Target, a DUF4377 domain-containing protein from a Chitinophagaceae bacterium: MKKLLIILSSMLLFVHAKAQSEEEFLPQVTLLAMDSTEGAAKRFCDQVVTAVPEYRLALADREDVMMSKYVYDNGDFELLKFEFQFIVREVEDEEGVPAKMRIVRVQRISCDLATMTKIYNYIYNTAHTPDKIMALSRYDKPVSYNGKAYNSNLYSDEFKPGYWVLSFFKL

Starting minibinder, 70 residues: MRYILRERYGNLSVVDEDGDILFLTDYLKAAEDFLRENFGVEDFEVYYVEEPFSDGKYENLPELLERARR

Modelled complex:
């Protein structure tokens, strides 16, 4: 029993790792705040920052009802910025009455390449080097999360040298 | 006929003449490449709209385009 369980676990891990390493497969992301409320956006930030623990929250800007920003700094002139943009969607509450909820439709992450490498690896469950992240630079690429497809961009910021953007969109 | 709309928060929506969103991005080159690669469009005009981004469709596209041209 124990040996069979170990063999099955190893085979499942091998298959999962192989699928994650091949660019011809639809990339699976492990964590997003998409289709969720603002609370999920903050929880996303808290979870991602565990991969870059040198960063501390410096600003939480929620003045715009349709957009939240969370800015972290590492104490050395580098910023890690999360942006979440919402839509208002009509849903039914528990009593069947229409209610409006703000849900995350766009999320953007902006930081330097070294930080982006760690964040990308955390979200995608990969182990890429910064050079590999640069080679993966791409636009309009589908990714999967919780059985849903999203569009994603990974690119060098033209207006802030040394900074990279990872963004996710739902149509 | 397709349009590129730059929305309030800097997102870019590629829409058809009915206002359906065909592609959403935050990078102009990606929107241009989408039009070029899928529809053969080479000349692009970006319309600035005051609305926040839409969920799937712009119901009032003719009105938005008219305001953007002023």
């Amino acid at each position: 029993m124990k040996k069979l369980l170990i063999i099955l676990s190893s085979m499942l891990l091998f298959v999962h790792a192989k699928a994650q390493s091949e660019e011809e497969f639809l990339p699976q992301v492990t964590l997003l705040a998409m289709d969720s409320t603002e609370g999920a956006a903050k929880r996303f930030c808290d979870q991602v920052v565990t991969a870059v623990p040198e960063y501390r929250l410096a600003l939480a800007d929620r003045e715009d009802v349709m957009m939240s920003k969370y800015v972290y700094d590492n104490g050395d002139f580098e910023l890690l910025k999360f942006e979440f943009q919402f839509i208002v969607r009509e849903v039914e509450d528990e009593e069947g009455v229409p209610a409006k909820m703000r849900i995350v439709r766009v999320q953007r992450i902006s930081c330097d390449l070294a930080t982006m490498t760690k964040i990308y690896n955390y979200i995608y469950n990969t182990a890429h080097t910064p050079d590999k992240i640069m080679a993966l630079s791409r636009y309009d690429k589908p990714v999967s999360y919780n059985g849903k497809a999203y569009n994603s961009n990974l690119y060098s910021d033209e207006f802030k040298p040394g900074y990279w953007v990872l963004s996710f969109f739902k149509l | 006929m397709r349009y590129i709309l730059r929305e309030r928060y800097g997102n870019l929506s590629v829409v058809d003449e009915d206002g359906d969103i065909l592609f959403l991005t935050d990078y102009l080159k990606a929107a241009e490449d989408f039009l070029r690669e899928n529809f053969g469009v080479e000349d692009f005009e970006v319309y600035y709209v005051e609305e926040p981004f839409s969920d799937g469709k712009y119901e009032n596209l003719p009105e938005l385009l008219e305001r953007a041209r002023r």

The site was a face of target strands running from Gln85 and Ile87, past Arg105, Arg108 and Phe169, to Tyr139 and Tyr155, with loop residues Asp64 and Met66 at one edge. The binder met it with its second and third strands, several loops and its first helix. All structures and binding outcomes here were computed, and none was measured in an assay.

The first variant carried L22F, on the binder's third strand, where Leu22 only grazed target Leu171. Our model estimated that the edit diminished binding. No reliable pose emerged, and so marginal a contact did little to explain why.

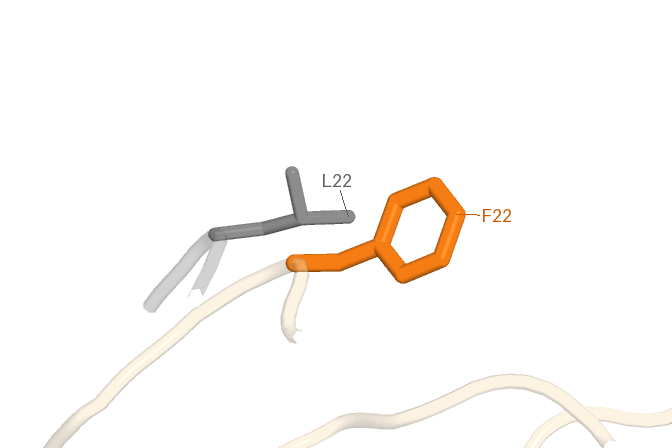
L22F overlaid on the parent pose, with the old side chain gray, the new one orange and no target residue (blue in other close-ups) near enough to draw. Each close-up shows one of several predicted models, with close polar atoms joined by dashes; a bond that most other predictions lack is treated as absent in the text.

Next came L24A, Y27D and S54E together. Binder Leu24 had rested on target Phe169, Tyr27 had contacted target Tyr139, Tyr155 and Glu158, and Ser54 had made a backbone hydrogen bond to target Arg105. The result was a probable impairment, with no convincing placement. Lost nonpolar surface or added negative charge could have been responsible.

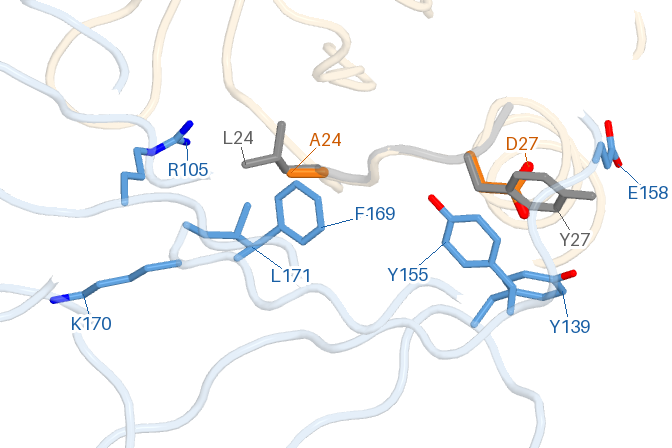
L24A and Y27D overlaid on the parent pose, with target Tyr139, Tyr155, Glu158 and Phe169.

F53Q changed a binder loop residue that lay against target Arg105 and Val106. With it in place, the target was predicted to be engaged far worse than by the parent sequence. The pose became uncertain, suggesting that a polar amide could not replace the hydrophobic ring.

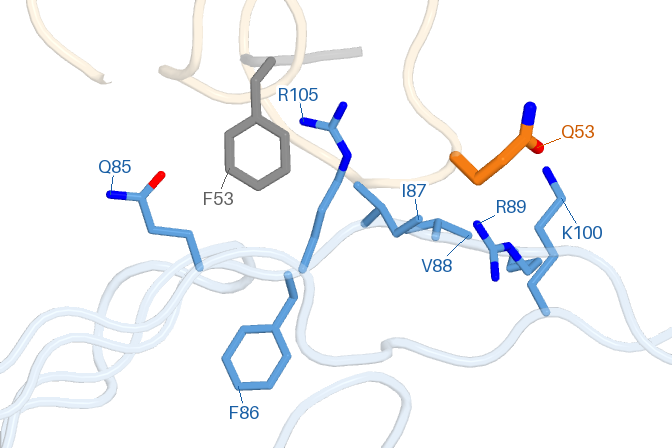
F53Q overlaid on the parent pose, near target Gln85, Ile87 and Arg105.

D26S replaced a binder loop aspartate that formed a salt bridge with target Arg108 and hydrogen bonds to target Asn153, Tyr155 and Ser167. The serine form was expected to perform worse than the parent sequence. It could not be placed with confidence, plausibly because a short, neutral side chain could not sustain that network.

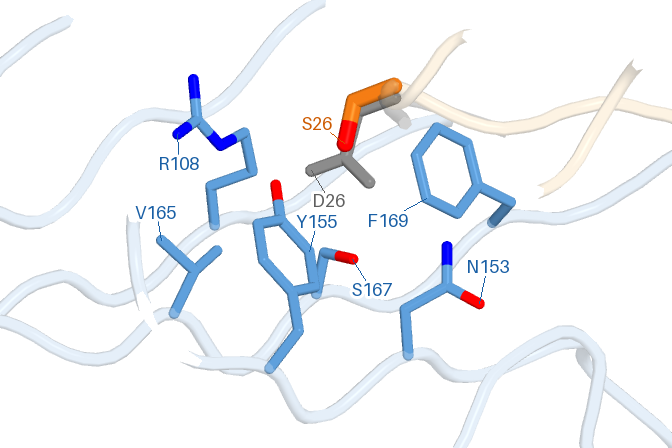
D26S overlaid on the parent pose, among target Arg108, Asn153, Tyr155 and Ser167.

F34Y added a hydroxyl in the binder's first helix, where Phe34 had no lasting contact with the target. The variant was predicted to enhance affinity and became the parent sequence. Tyr34 made no lasting contact either, so the interface did not account for the gain.

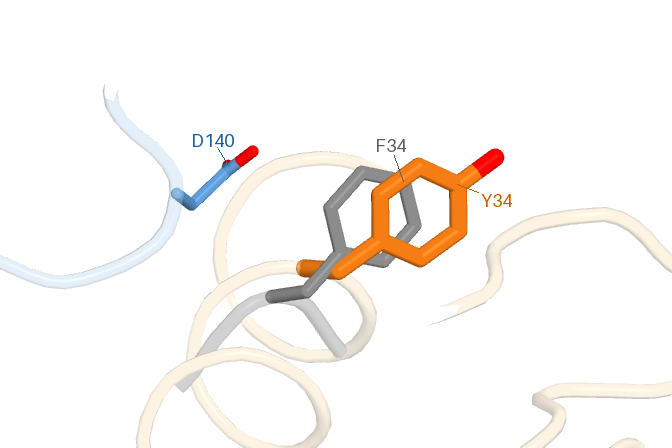
F34Y, with target Asp140.

F23L, Y27F and D55E were then combined. Binder Phe23 had leaned on target Asp140, Tyr27 on target Tyr139 and Tyr155, and Asp55 on target Ile87, while also pairing with target Arg89 and Arg105. Predicted binding weakened. Phe27 kept the aromatic contacts and Glu55 the salt bridges, but Leu23 hardly reached Asp140, Glu55 left Ile87, and binder Phe53 lost a contact with target Gln85. Looser packing was a plausible cause, though no single edit could be blamed.

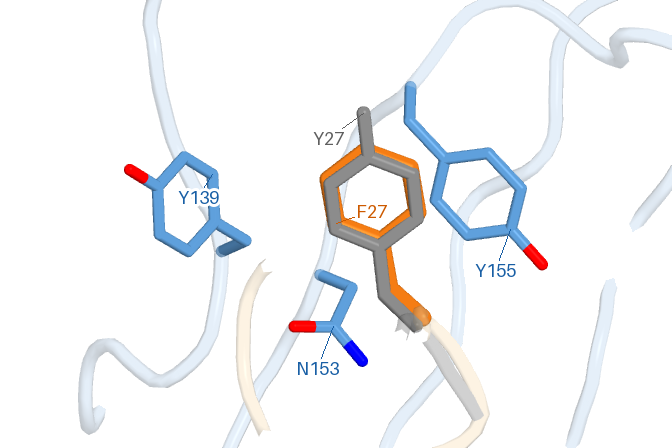
Y27F, with target Tyr139, Asn153 and Tyr155.

The next variant joined Y9W, L24I and D26Y. Binder Tyr9 had hydrogen-bonded to target Asp64 and lain across target Met66, Met67 and Gln85, Leu24 had covered target Phe169, and Asp26 had held its polar network around target Arg108. Our model estimated a large loss of binding and gave no dependable pose. Losing the carboxylate fitted the D26S result, but the other edits may have contributed.

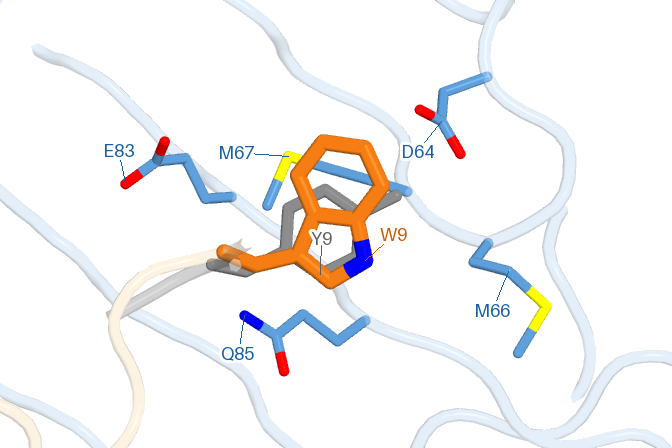
Y9W, with target Asp64, Met66, Met67 and Gln85.

N38D put a negative charge in the binder's first helix, where Asn38 made no persistent target contact. This was a probable impairment. Asp38 also stayed clear of the target, while binder Asp33 gained a hydrogen bond to target Tyr139 and binder Phe53 lost target Gln85. These shifts offered no clear explanation.

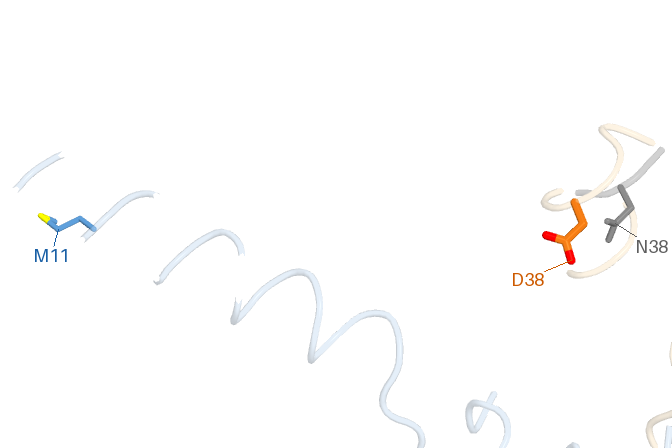
N38D, with target Met11.

Y27E altered the binder loop residue that sat against target Tyr139 and Tyr155. With glutamate there, modelled engagement was far worse than for the parent sequence, and no firm pose was found. A carboxylate was probably ill suited to these aromatic rings, especially with target Asp140 nearby.

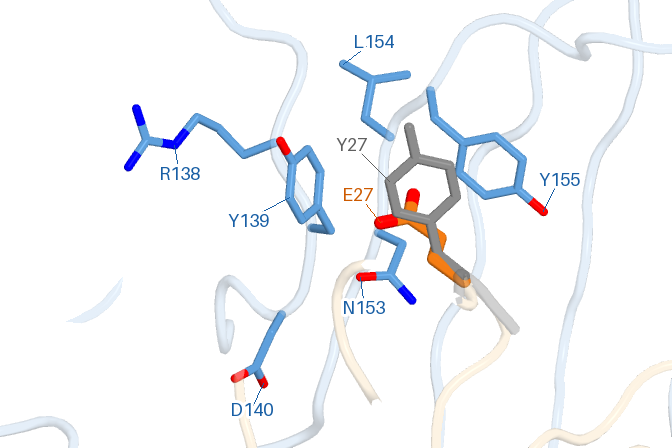
Y27E overlaid on the parent pose, with target Tyr139, Asp140 and Tyr155.

F23N removed the ring that the binder's third strand laid against target Asp140. This form was predicted to perform far worse than the parent sequence. Its position on the target was unresolved. The large ring may have supplied packing, or support for the strand, that asparagine could not.

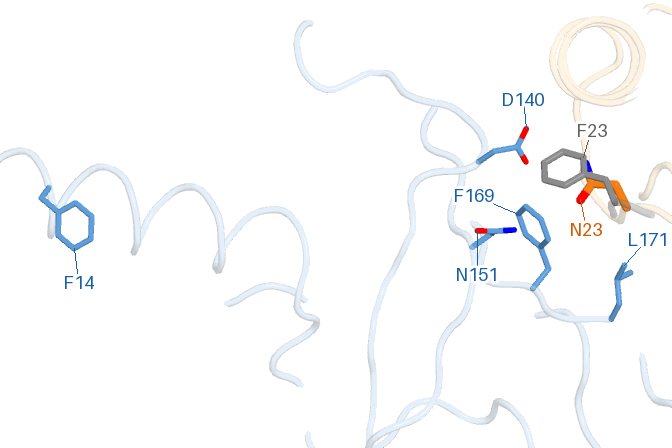
F23N, with target Asp140, Asn151, Phe169 and Leu171.

E7D, N11T and N38R came as a set. Binder Glu7, on the first strand, and Asn38 had no stable target contacts, while Asn11, on the second strand, hydrogen-bonded to target Gln85 and Arg108. The variant was predicted to enhance affinity greatly, and all three edits passed into the parent sequence. Asp7 and Thr11 both hydrogen-bonded to Gln85, although Thr11 gave up Arg108 and binder Phe53 lost its Gln85 contact. Arg38 stayed off the target. Better polar pairing with Gln85 may have helped, but the credit could not be divided.

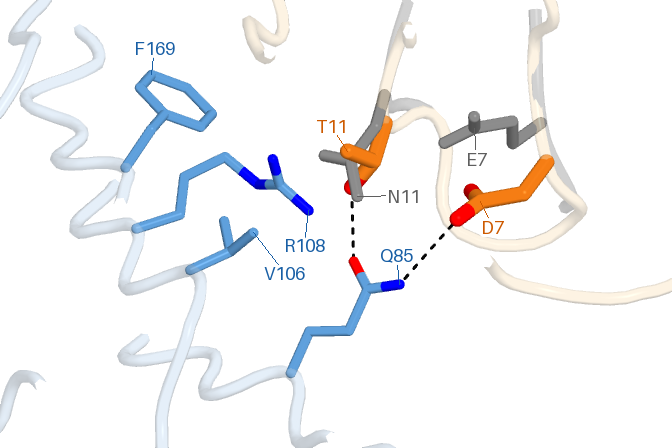
N11T and E7D, with target Gln85, Val106, Arg108 and Phe169.

L24F, Y27W and F53S followed. Binder Leu24 had touched target Phe169 and Leu171, Tyr27 the two target tyrosines, and Phe53 target Ile87, Arg105 and Val106. Computed binding fell sharply. Phe24 spread onto target Arg105, Val106 and Lys170, and Trp27 reached target Asn153, but Ser53 only hydrogen-bonded to Arg105. Binder Asp26, Lys29 and Pro52 also lost packing contacts. The larger rings may have shifted the binder, or the polar residue at 53 may have been costly, as with F53Q.

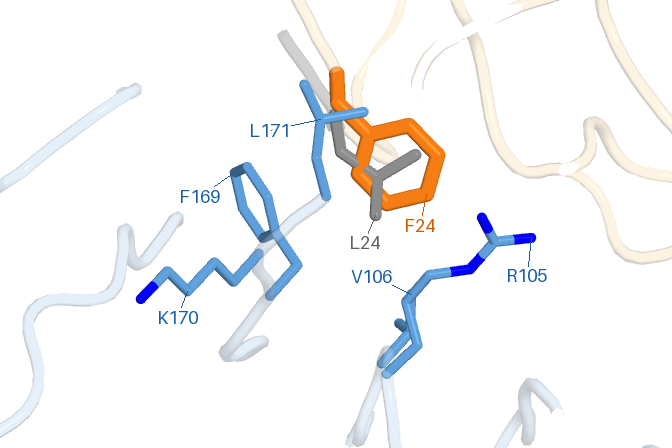
L24F, with target Arg105, Val106, Phe169, Lys170 and Leu171.

F53L, made alone, replaced the same binder ring over target Ile87, Arg105 and Val106. Our model estimated that it boosted binding, and it was carried into the parent sequence. Leu53 settled against target Gln85 and Ile87, and the gain came despite losses that included the salt bridge from binder Asp55 to Arg105. A compact, wholly nonpolar side chain seemed to fit this spot better.

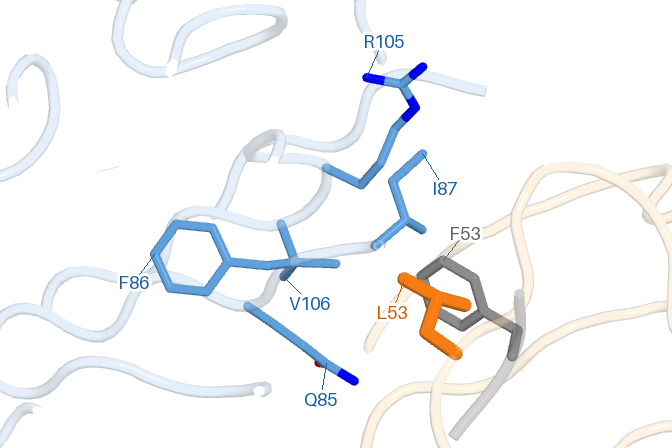
F53L, with target Gln85, Ile87, Arg105 and Val106.

Y27M put a flexible side chain where binder Tyr27 met target Tyr139 and Tyr155. It was a probable wash and was not kept. Met27 touched both rings and target Asn153, while binder Leu24 regained target Leu171 and Leu53 lost target Gln85. An uncharged residue could apparently do this job without being aromatic.

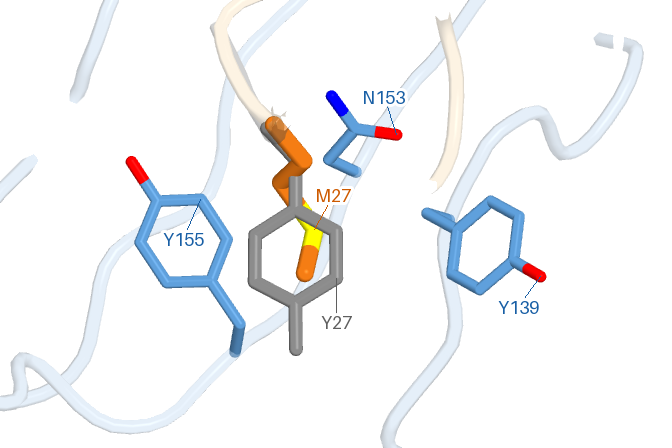
Y27M, with target Tyr139, Asn153 and Tyr155.

I21A trimmed a binder loop residue that merely brushed target Leu171. With alanine in place, predicted engagement was far worse than for the parent sequence. Ala21 still brushed Leu171, and binder Phe23 and Asp26 even gained packing on target Asn151 and Arg108, respectively. The contacts did not explain the loss, and Ile21 may have mattered to the binder's own fold.

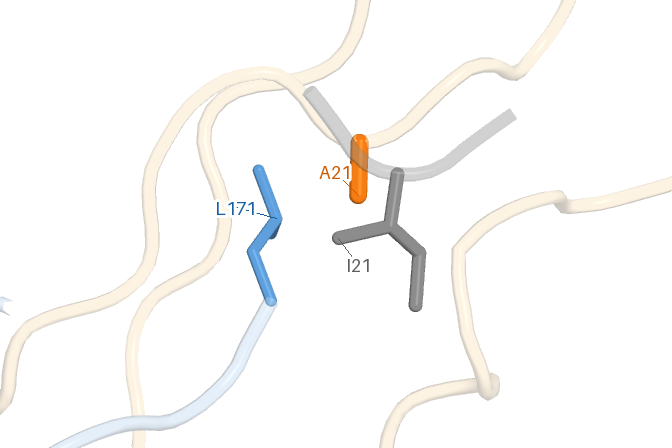
I21A, with target Leu171.

L53Y exchanged the binder leucine lying against target Gln85 and Ile87 for a phenol. The tyrosine form was expected to perform far worse than the parent sequence. Tyr53 retained only Ile87. Since leucine had outdone phenylalanine and glutamine had fared poorly, both bulk and polarity were probably unwelcome here.

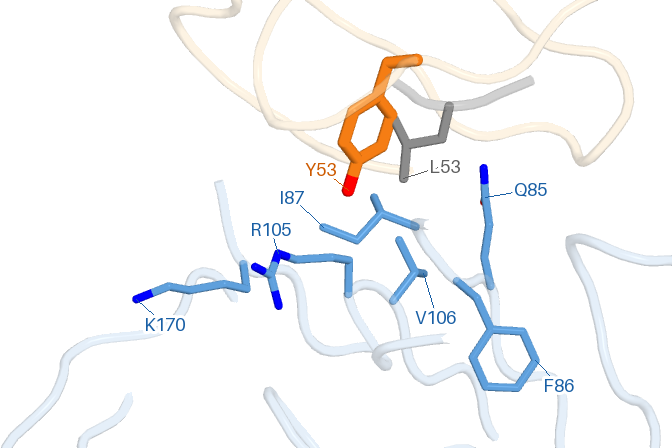
L53Y, with target Gln85, Ile87, Arg105 and Val106.

D26S was tried on the updated parent sequence, where binder Asp26 still paired with target Arg108, bonded to target Asn153, Tyr155 and Ser167, and touched target Phe169. It was predicted to lower affinity. This time a pose held, with Ser26 bonding to Tyr155 and Ser167 but losing Arg108, Asn153 and Phe169. The carboxylate's charge and reach were the likely missing features.

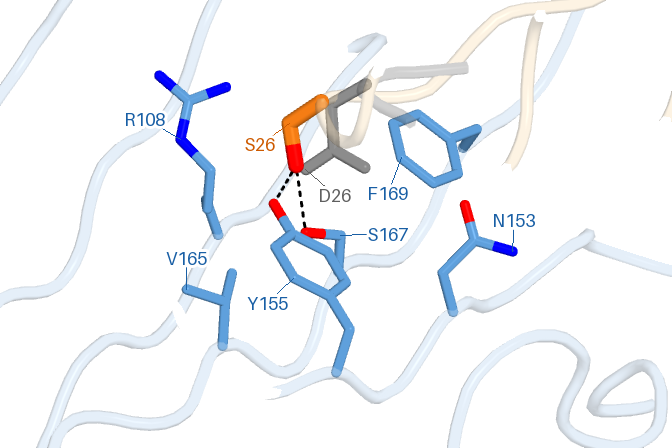
D26S, with target Arg108, Asn153, Tyr155, Ser167 and Phe169.

Y27H placed a smaller ring where binder Tyr27 contacted target Tyr139 and Tyr155. Predicted binding was about unchanged, and the parent sequence stood. His27 touched only Tyr155, and binder Lys29, Ala30 and Asp33 also lost contacts with Tyr139, suggesting that these were dispensable.

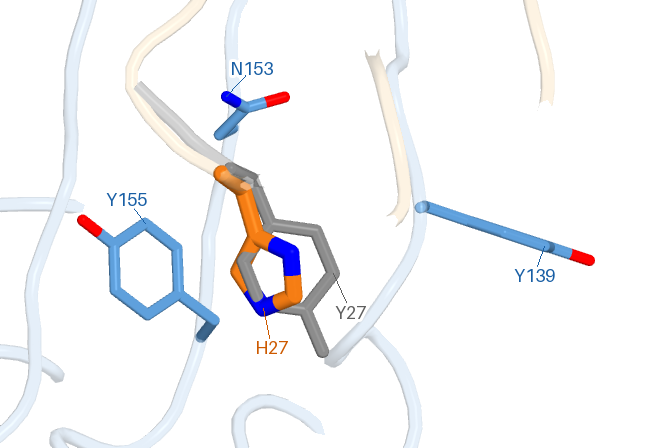
Y27H, with target Tyr139, Asn153 and Tyr155.

The best design overall carried E7D, N11T, F34Y, N38R and F53L. It had a confidently modelled interface and was predicted to bind far better than the starting minibinder.

Final sequence: MRYILRDRYGTLSVVDEDGDILFLTDYLKAAEDYLRERFGVEDFEVYYVEEPLSDGKYENLPELLERARR

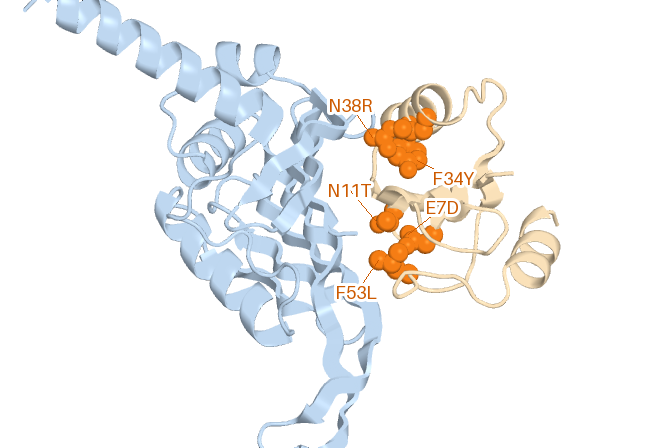
The final complex, with the target pale blue, the binder pale orange and the side chains that differ from the start as orange spheres.

For this target, the predictions favored an aspartate at binder position 26 to meet target Arg108, Asn153, Tyr155 and Ser167, a phenylalanine at 23 against target Asp140, and a compact hydrophobic leucine at 53 against target Gln85 and Ile87. Binder position 27, beside target Tyr155, accepted tyrosine, methionine or histidine. Short polar residues at binder positions 7 and 11 suited target Gln85, though they were tested only together with Arg38. Binder Tyr9, Leu24 and Asp55 completed the interface at target Asp64, Phe169 and Arg89, respectively, but were never varied alone. With little or no target contact, the binder still did best with Ile21, Leu22 and Tyr34. The changes to avoid, by these predictions, were an acid at binder position 27 or 38, a polar or bulky residue at 53, serine at 26, and a smaller side chain at 21 or 23.